An acidic protein surface with exposed hydrophobic side chains poses a double problem: a binder must cover the nonpolar groups while offering the nearby carboxylates something in return for the water they lose. The target here, an HPt domain-containing protein from Eubacteriales, presented such a surface on its helices, and the binder was a nanobody. All structures were computed, and every effect on binding was a prediction from the modelled interface rather than a measurement.

Target sequence: MTVEQVYKNMDSDYASVKDRLQNDALIEKFLIKFLADESYANIFKNLEAQNLEEAFRAAHTLKGVCQNLGLDRLYKSSYDVTEALRNGKNDVTSEMMEKLESDYDITVSSIRELQ

Starting nanobody: EVQLVESGGGLVQPGGSLRLSCAASRFIKYPPGFYWVRQAPGKGLEWVSEIKQFSGITKYPDSVKGRFTISRDNAKNTLYLQMNSLRPEDTAVYYCAANFGNDPPLSLEDYDYRGQGTLVTVSS

Backbone model:
């Protein structure tokens, strides 16, 4: 599966990422590195532990990584979770977590097709 | 701390069925995935099913797909594994587990929540 096809499967703008990084091999390298990113897991771990500040930081980090890599679908769901946790609040809903979980699964599954 | 306790293991003939249960001491709200994993004598740990916390999506390796079904009952804090068409190679200690990482760990100690296991023996 090509890098372009992977972005299409994630409902994400390949042309924008290609413009910025200009190299499919480089894009692929960063996508594979994303599989080792722990910020997604840290959202759930810190919410379970009731560490809301750390859950916010994890969500904010995931959002930033998604923005840098053009993971547009996961960017939007991580953005919503980040805002729900901003300034010490916990407005996270089950619907937000379901969307985040589904978007993460699609993103990771699509990236794994490059391996 | 959450405690997971498996039950339902035993001796069954090839082609038979078993249903494993995993009772949790309290509801675990946020782990993204719940797993059944197994370890056959002298072998490494193998995941055999996953259910996602929020979407409920299930995943299986090819070795058990179509024969095993993971499910959960959140009101009872219980995870299930229905095992049909059992084969001698399904003989193993079965564990229920959860973790916050994306992939199932290769070692039981790396799961954030795990039980003590229940033995399933498939033999004539």
């Amino acid at each position: 599966m090509t890098v372009e096809q992977v972005y299409k499967n994630m409902d994400s703008d390949y042309a924008s990422v290609k413009d910025r990084l200009q190299n499919d091999a480089l894009i692929e390298k960063f996508l594979i590195k994303f599989l080792a990113d722990e910020s997604y897991a840290n959202i759930f771990k810190n919410l379970e532990a009731q560490n809301l500040e750390e859950a916010f930081r994890a969500a904010h980090t995931l959002k930033g990584v998604c923005q840098n890599l053009g993971l547009d679908r996961l960017y939007k769901s991580s953005y919503d979770v980040t805002e729900a946790l901003r300034n010490g609040k916990n407005d996270v809903t089950s619907e937000m977590m379901e969307k985040l979980e589904s978007d993460y699964d699609i993103t990771v599954s699509s990236i794994r097709e490059l391996q | 701390e959450v405690q997971l306790v498996e039950s339902g293991g035993g001796l069954v003939q090839p082609g038979g069925s078993l249903r494993l249960s995993c009772a949790a001491s309290r509801f675990i709200k946020y782990p993204p995935g719940f797993y059944w994993v197994r370890q056959a004598p002298g072998k490494g740990l193998e995941w055999v099913s996953e259910i996602k916390q929020f979407s409920g999506i299930t995943k299986y390796p090819d070795s058990v797909k179509g024969r095993f079904t993971i499910s959960r009952d959140n009101a009872k804090n219980t995870l299930y594994l229905q095992m049909n068409s059992l084969r001698p190679e399904d003989t193993a200690v079965y564990y229920c587990a959860a973790n916050f990482g994306n992939d199932p760990p290769l070692s039981l100690e790396d799961y954030d929540y795990r039980g003590q296991g229940t033995l399933v023996t498939v033999s004539s």

Residues were numbered sequentially along each chain, not by an antibody scheme. In the starting model, the binder's Tyr30 and Pro32 (CDR1), Phe54 (CDR2) and Phe100 (CDR3) gathered around target Phe44. CDR1 hydrogen-bonded to target Glu48, and CDR2 to target Glu101. Each candidate was built on, and compared with, the best design so far, called the template.

The first candidate, Y30F, was predicted to be deleterious. Tyr30 had rested against target Phe44, Leu47 and Glu48, with a backbone hydrogen bond to Glu48, but the edited binder could not be placed reliably. Phenylalanine lacks only the hydroxyl, which suggested a role for that group, although these contacts did not reveal one.

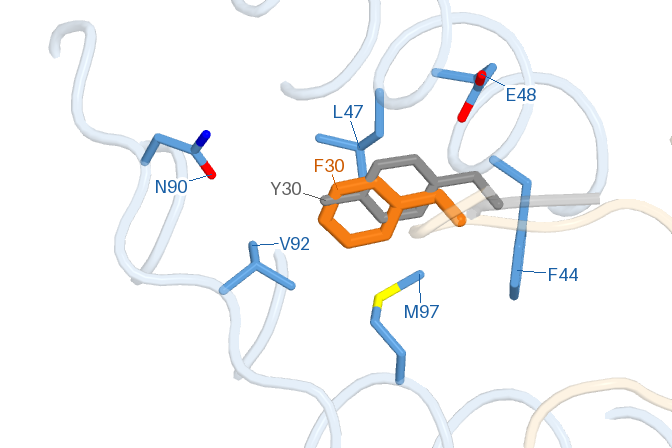
Y30F, with the old side chain in gray, the new one in orange, and target residues including Phe44, Leu47 and Glu48 in blue. Each close-up shows one of several predicted models, with close polar atoms joined by dashes; the text counts only contacts that most of the models share.

G101S, in CDR3, was predicted to be neutral, and the template stayed unchanged. Glycine and serine alike only grazed target Ala41, so the small added side chain apparently found nothing to engage.

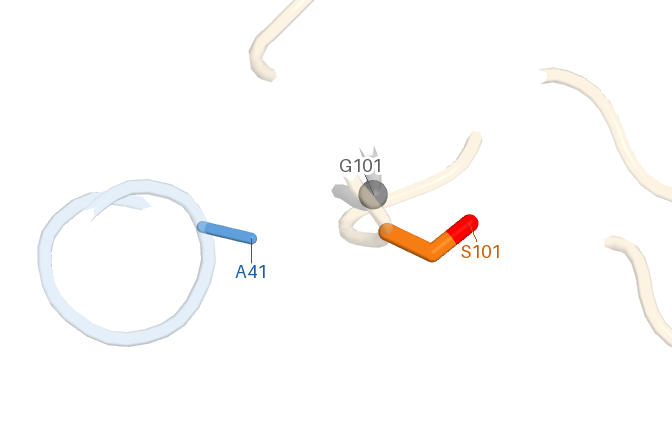
G101S beside target Ala41.

The combination of I28R, Y30I and N102Q came out far behind in the prediction. In the template, Ile28 had brushed target Glu48, Tyr30 had covered Phe44 and Leu47, and Asn102 had lain against Tyr104. The candidate had no dependable binding mode. Loss of the aromatic ring at position 30 was a plausible cause, but the three edits could not be separated.

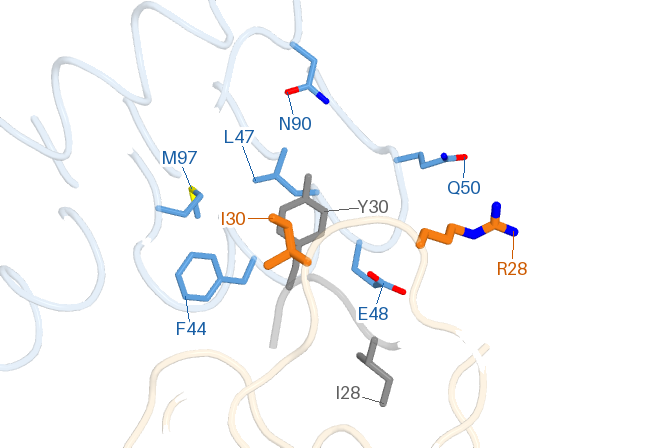
Y30I and I28R near target Phe44, Leu47, Glu48 and Gln50.

I28L, Y30E and F54Y together were computed to be strongly unfavorable, and no convincing complex emerged. In the template's geometry, Glu30 would have put a carboxylate beside the target's hydrophobic patch and acidic Glu48, while Tyr54 would have added a hydroxyl where Phe54 met target Phe44 and Met97. Either might have been costly, and the share of the more peripheral I28L was unknown.

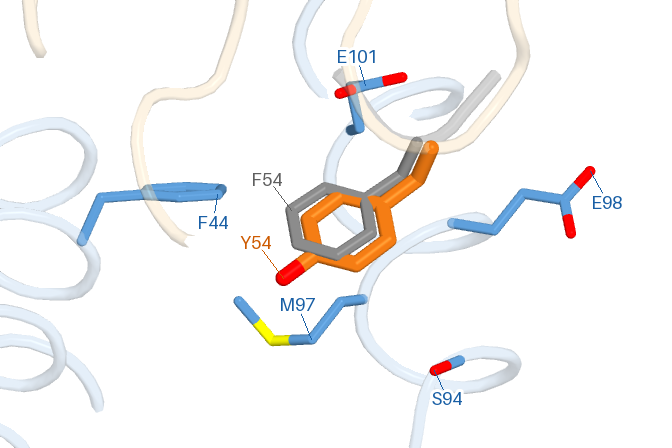
F54Y among target Phe44, Met97, Glu98 and Glu101.

For F54N alone, the predicted effect was strongly negative. Phe54 had nestled among target Phe44, Met97, Glu98 and Glu101, with a backbone hydrogen bond to Glu101. With asparagine there, the binder's position became uncertain. A small polar amide presumably could not replace a ring that covered both hydrophobic side chains and the methylene stems of glutamates.

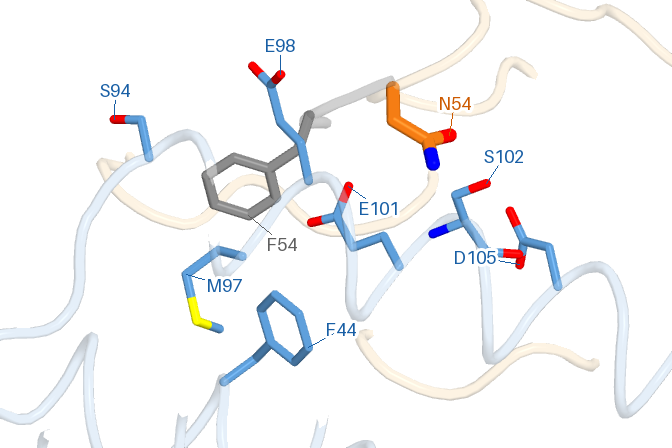
F54N with target Phe44, Met97, Glu98 and Glu101.

K52E, a charge reversal in CDR2, was predicted to be highly deleterious. Lys52 had lain along target Glu101, with Asp105 nearby, and the candidate yielded no trustworthy arrangement. Repulsion between the new carboxylate and these acidic residues was the simplest inference.

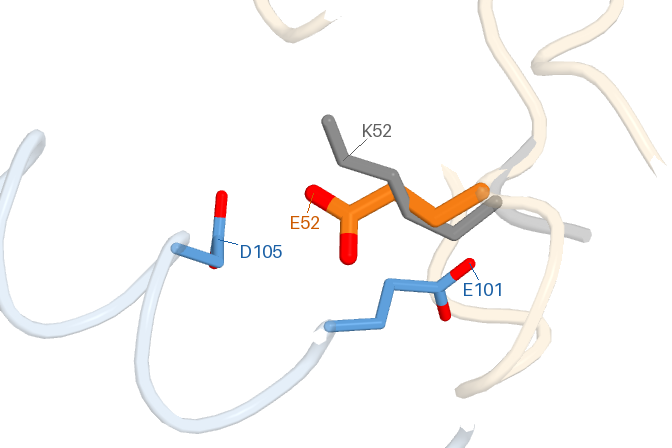
K52E laid onto the template's pose, near target Glu101 and Asp105.

A candidate carrying K52H, S55K and N102L came out about level in the prediction and was not kept. It docked differently, however. Binder positions 52 and 55 left target Glu101, with His52 now skimming Arg20 and Lys55 resting on Gln22. Position 102 left Tyr104 for Arg20, Gln67 and Asn68, making a backbone hydrogen bond to Gln67. The tie therefore said little about how these side chains suited the original site.

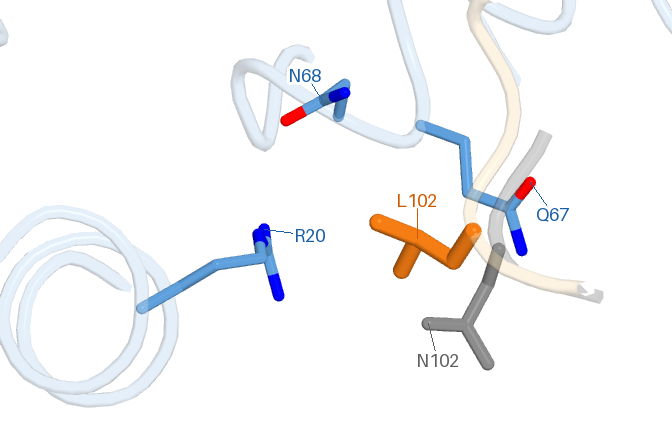
N102L with the old binder laid onto the new pose, beside target Arg20, Gln67 and Asn68.

The set I28L, S55T and N102G was predicted to be beneficial, and all three edits entered the template. Leu28 met target Glu48 more fully than isoleucine had. Thr55 kept serine's hydrogen bonds to target Glu101 and added close contact with Glu98 and Glu101, as an extra methyl group might allow. Gly102 largely withdrew from target Tyr104. Elsewhere, binder Tyr30 reached target Met97, while binder Lys59 lost its salt bridge to Asp105. Closer packing may have outweighed the losses, but no single edit could be credited.

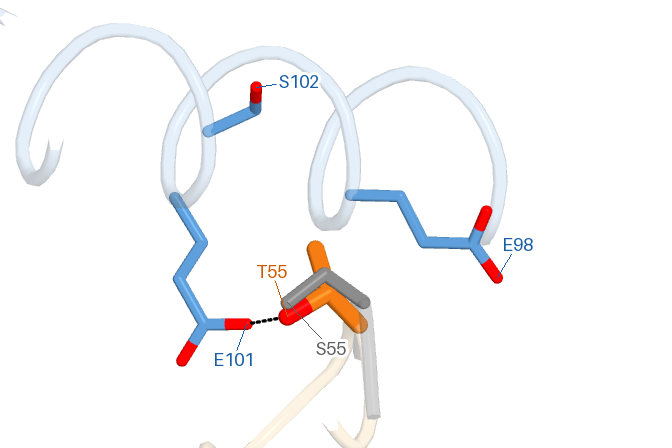
S55T beside target Glu98, Glu101 and Ser102.

D103T, in CDR3, was computed to be favorable and was carried forward. Asp103 had formed a salt bridge with target Arg112, whereas threonine simply leaned against that residue. Binder Thr55 also stopped packing against Glu101, and Phe100 against Glu48. These contacts did not explain the gain. One possibility was that shedding a negative charge near an acidic face was worth more than the ion pair.

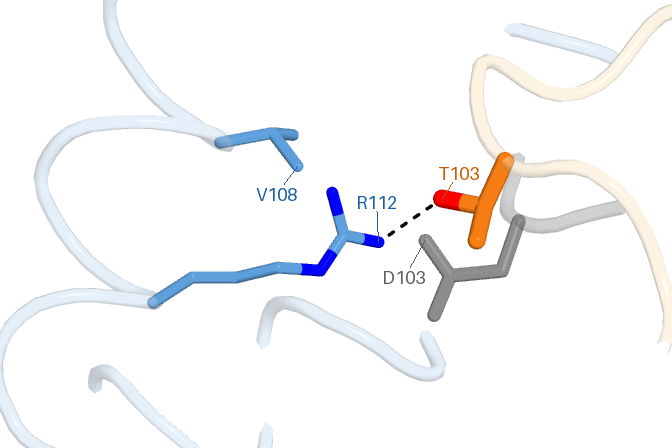
D103T near target Val108 and Arg112.

The reversion T55S had a neutral predicted effect, so threonine remained. Serine gave up the contact with target Glu98 but preserved the hydrogen bonds to Glu101. The bonding common to both residues thus seemed to matter more than the methyl group.

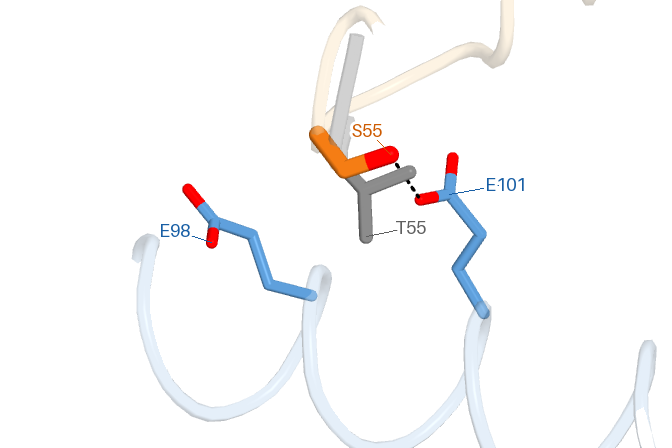
T55S with target Glu98 and Glu101.

The adjacent edits K52R, Q53Y and F54W came out behind in the prediction. In the current template, Lys52 formed a salt bridge with target Asp105, and Gln53 hydrogen-bonded to target Tyr40 and Glu101. Arg52 stayed against Glu101 without the bridge, and Tyr53 lost those hydrogen bonds. Trp54 retained the contacts of phenylalanine and extended to target Ser94, while binder Thr55 and Phe100 also gained contact. The wider coverage apparently did not repay the polar losses, though no edit was tested alone.

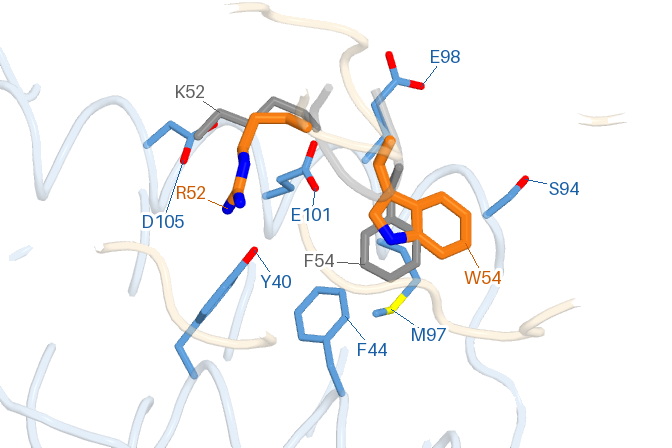
F54W and K52R among target Phe44, Ser94, Met97, Glu101 and Asp105.

G102S was predicted to be neutral and was not adopted. Serine settled against target Tyr104, which glycine had scarcely reached. The position seemed to have room for a small side chain without rewarding it.

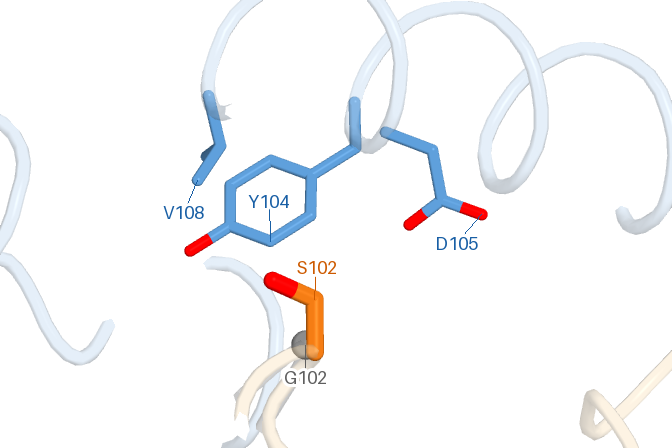
G102S near target Tyr104, Asp105 and Val108.

With G101R, the predicted effect was positive, and the candidate became the template. Where glycine had only grazed target Ala41, arginine formed a salt bridge with Glu38. Its length and charge probably supplied what serine had lacked at this position. The interface also adjusted: binder Pro32 closed onto target Tyr40 and Phe44, and Thr55 onto Glu101. Meanwhile binder Leu28 eased away from Glu48, and the template's hydrogen bonds from Tyr30 to target Asn90 and from Gln53 to Tyr40 disappeared.

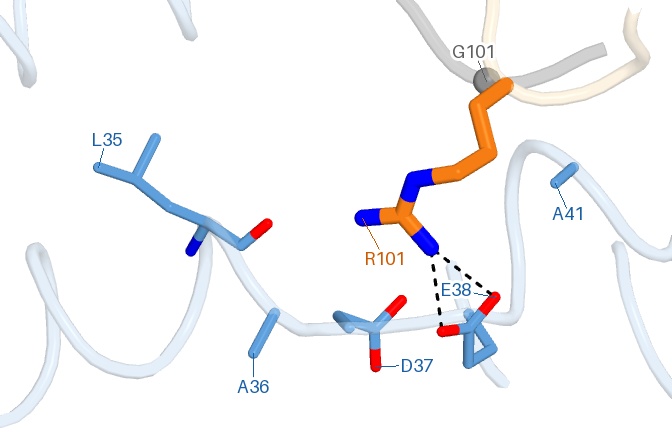
G101R beside target Asp37, Glu38 and Ala41.

Y113K, at the end of CDR3, was computed to be unfavorable. Tyr113 had made marginal contact with target Glu48, and lysine found no consistent partner. Contacts from binder Pro32 to target Tyr40 and from Thr55 to Ser102 were lost as well. The tyrosine may have helped to support the binding loops; positive charge alone was evidently no substitute.

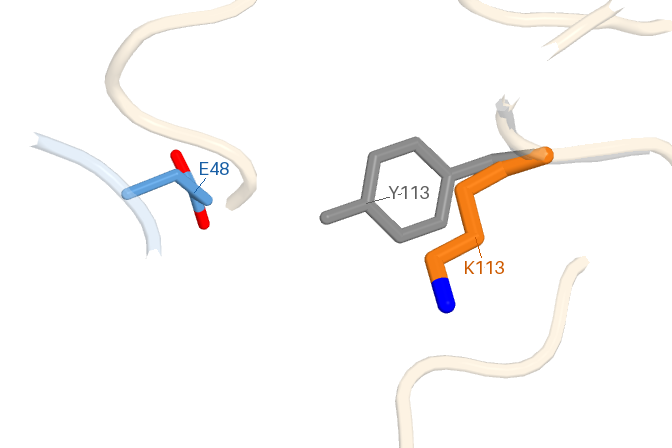
Y113K and target Glu48.

G102T was predicted to be deleterious. Unlike glycine, which had no persistent contact in this template, threonine pressed against target Tyr40 and Tyr104, and neighboring Thr103 gained a hydrogen bond to Arg112. However, binder Pro32 lost contact with Tyr40, and Phe100 with Ala41. Since serine had been tolerated on the preceding template, the branched side chain may have displaced more useful contacts.

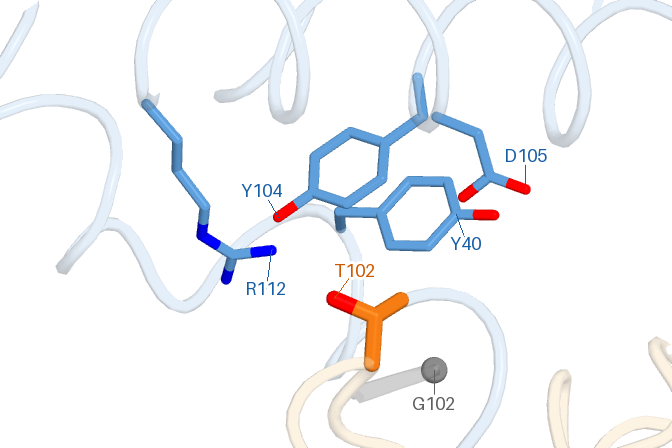
G102T among target Tyr40, Tyr104 and Arg112.

The candidate combining L28R, F100I and R101Y came out far behind in the prediction, with no well-defined complex. Leu28 had been only lightly engaged with target Glu48, but Phe100 had spanned Ala41, Phe44, Lys45 and Glu48, and Arg101 had paired with Glu38. Removing a broad aromatic contact and an ion pair at once was a likely explanation, although the blame could not be apportioned.

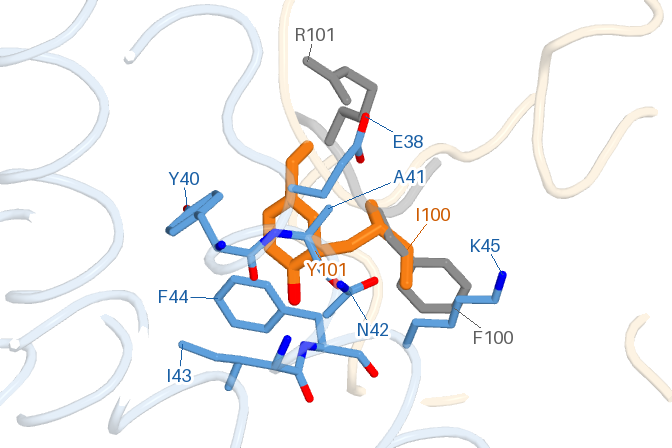
R101Y and F100I laid onto the template's pose, near target Glu38, Ala41, Phe44 and Lys45.

The best design overall carried I28L, S55T, G101R, N102G and D103T. It came out far ahead of the starting nanobody in the prediction, and its interface was modelled with confidence.

Final sequence: EVQLVESGGGLVQPGGSLRLSCAASRFLKYPPGFYWVRQAPGKGLEWVSEIKQFTGITKYPDSVKGRFTISRDNAKNTLYLQMNSLRPEDTAVYYCAANFRGTPPLSLEDYDYRGQGTLVTVSS

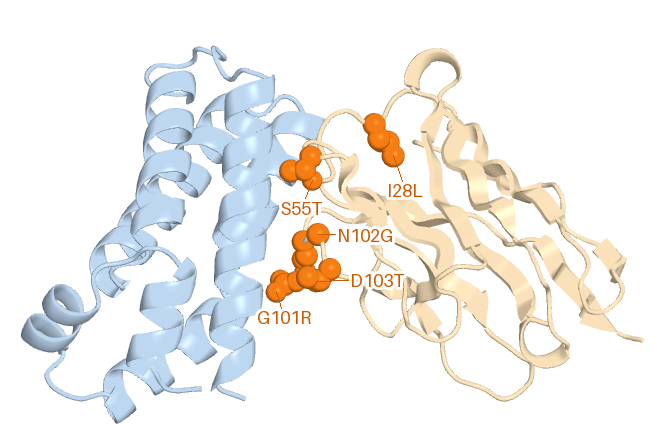
The whole final complex, with the target in pale blue, the binder in pale orange and the side chains that differ from the start as orange spheres.

Against this target, the predictions favored an aromatic center bordered by partners for carboxylates. Binder Tyr30, Phe54 and Phe100, assisted by Pro32, enclosed target Phe44, and every candidate that replaced one of those aromatic residues fell behind, although only positions 30 and 54 were edited singly. Around them, binder Arg26, Lys52 and Arg101 formed salt bridges with target Glu48, Asp105 and Glu38, respectively. Backbone hydrogen bonds tied binder Lys29 and Tyr30 to Glu48, and Phe54 and Thr55 to Glu101.

The predictions also favored a small hydroxyl side chain at position 55, a long cation at 101, glycine or serine at 102, threonine over aspartate at 103, and tyrosine over lysine at 113. They argued against a carboxylate at 52, a small polar residue at 54 and threonine at 102, and against extra contact bought at the expense of the aromatic center or its polar border.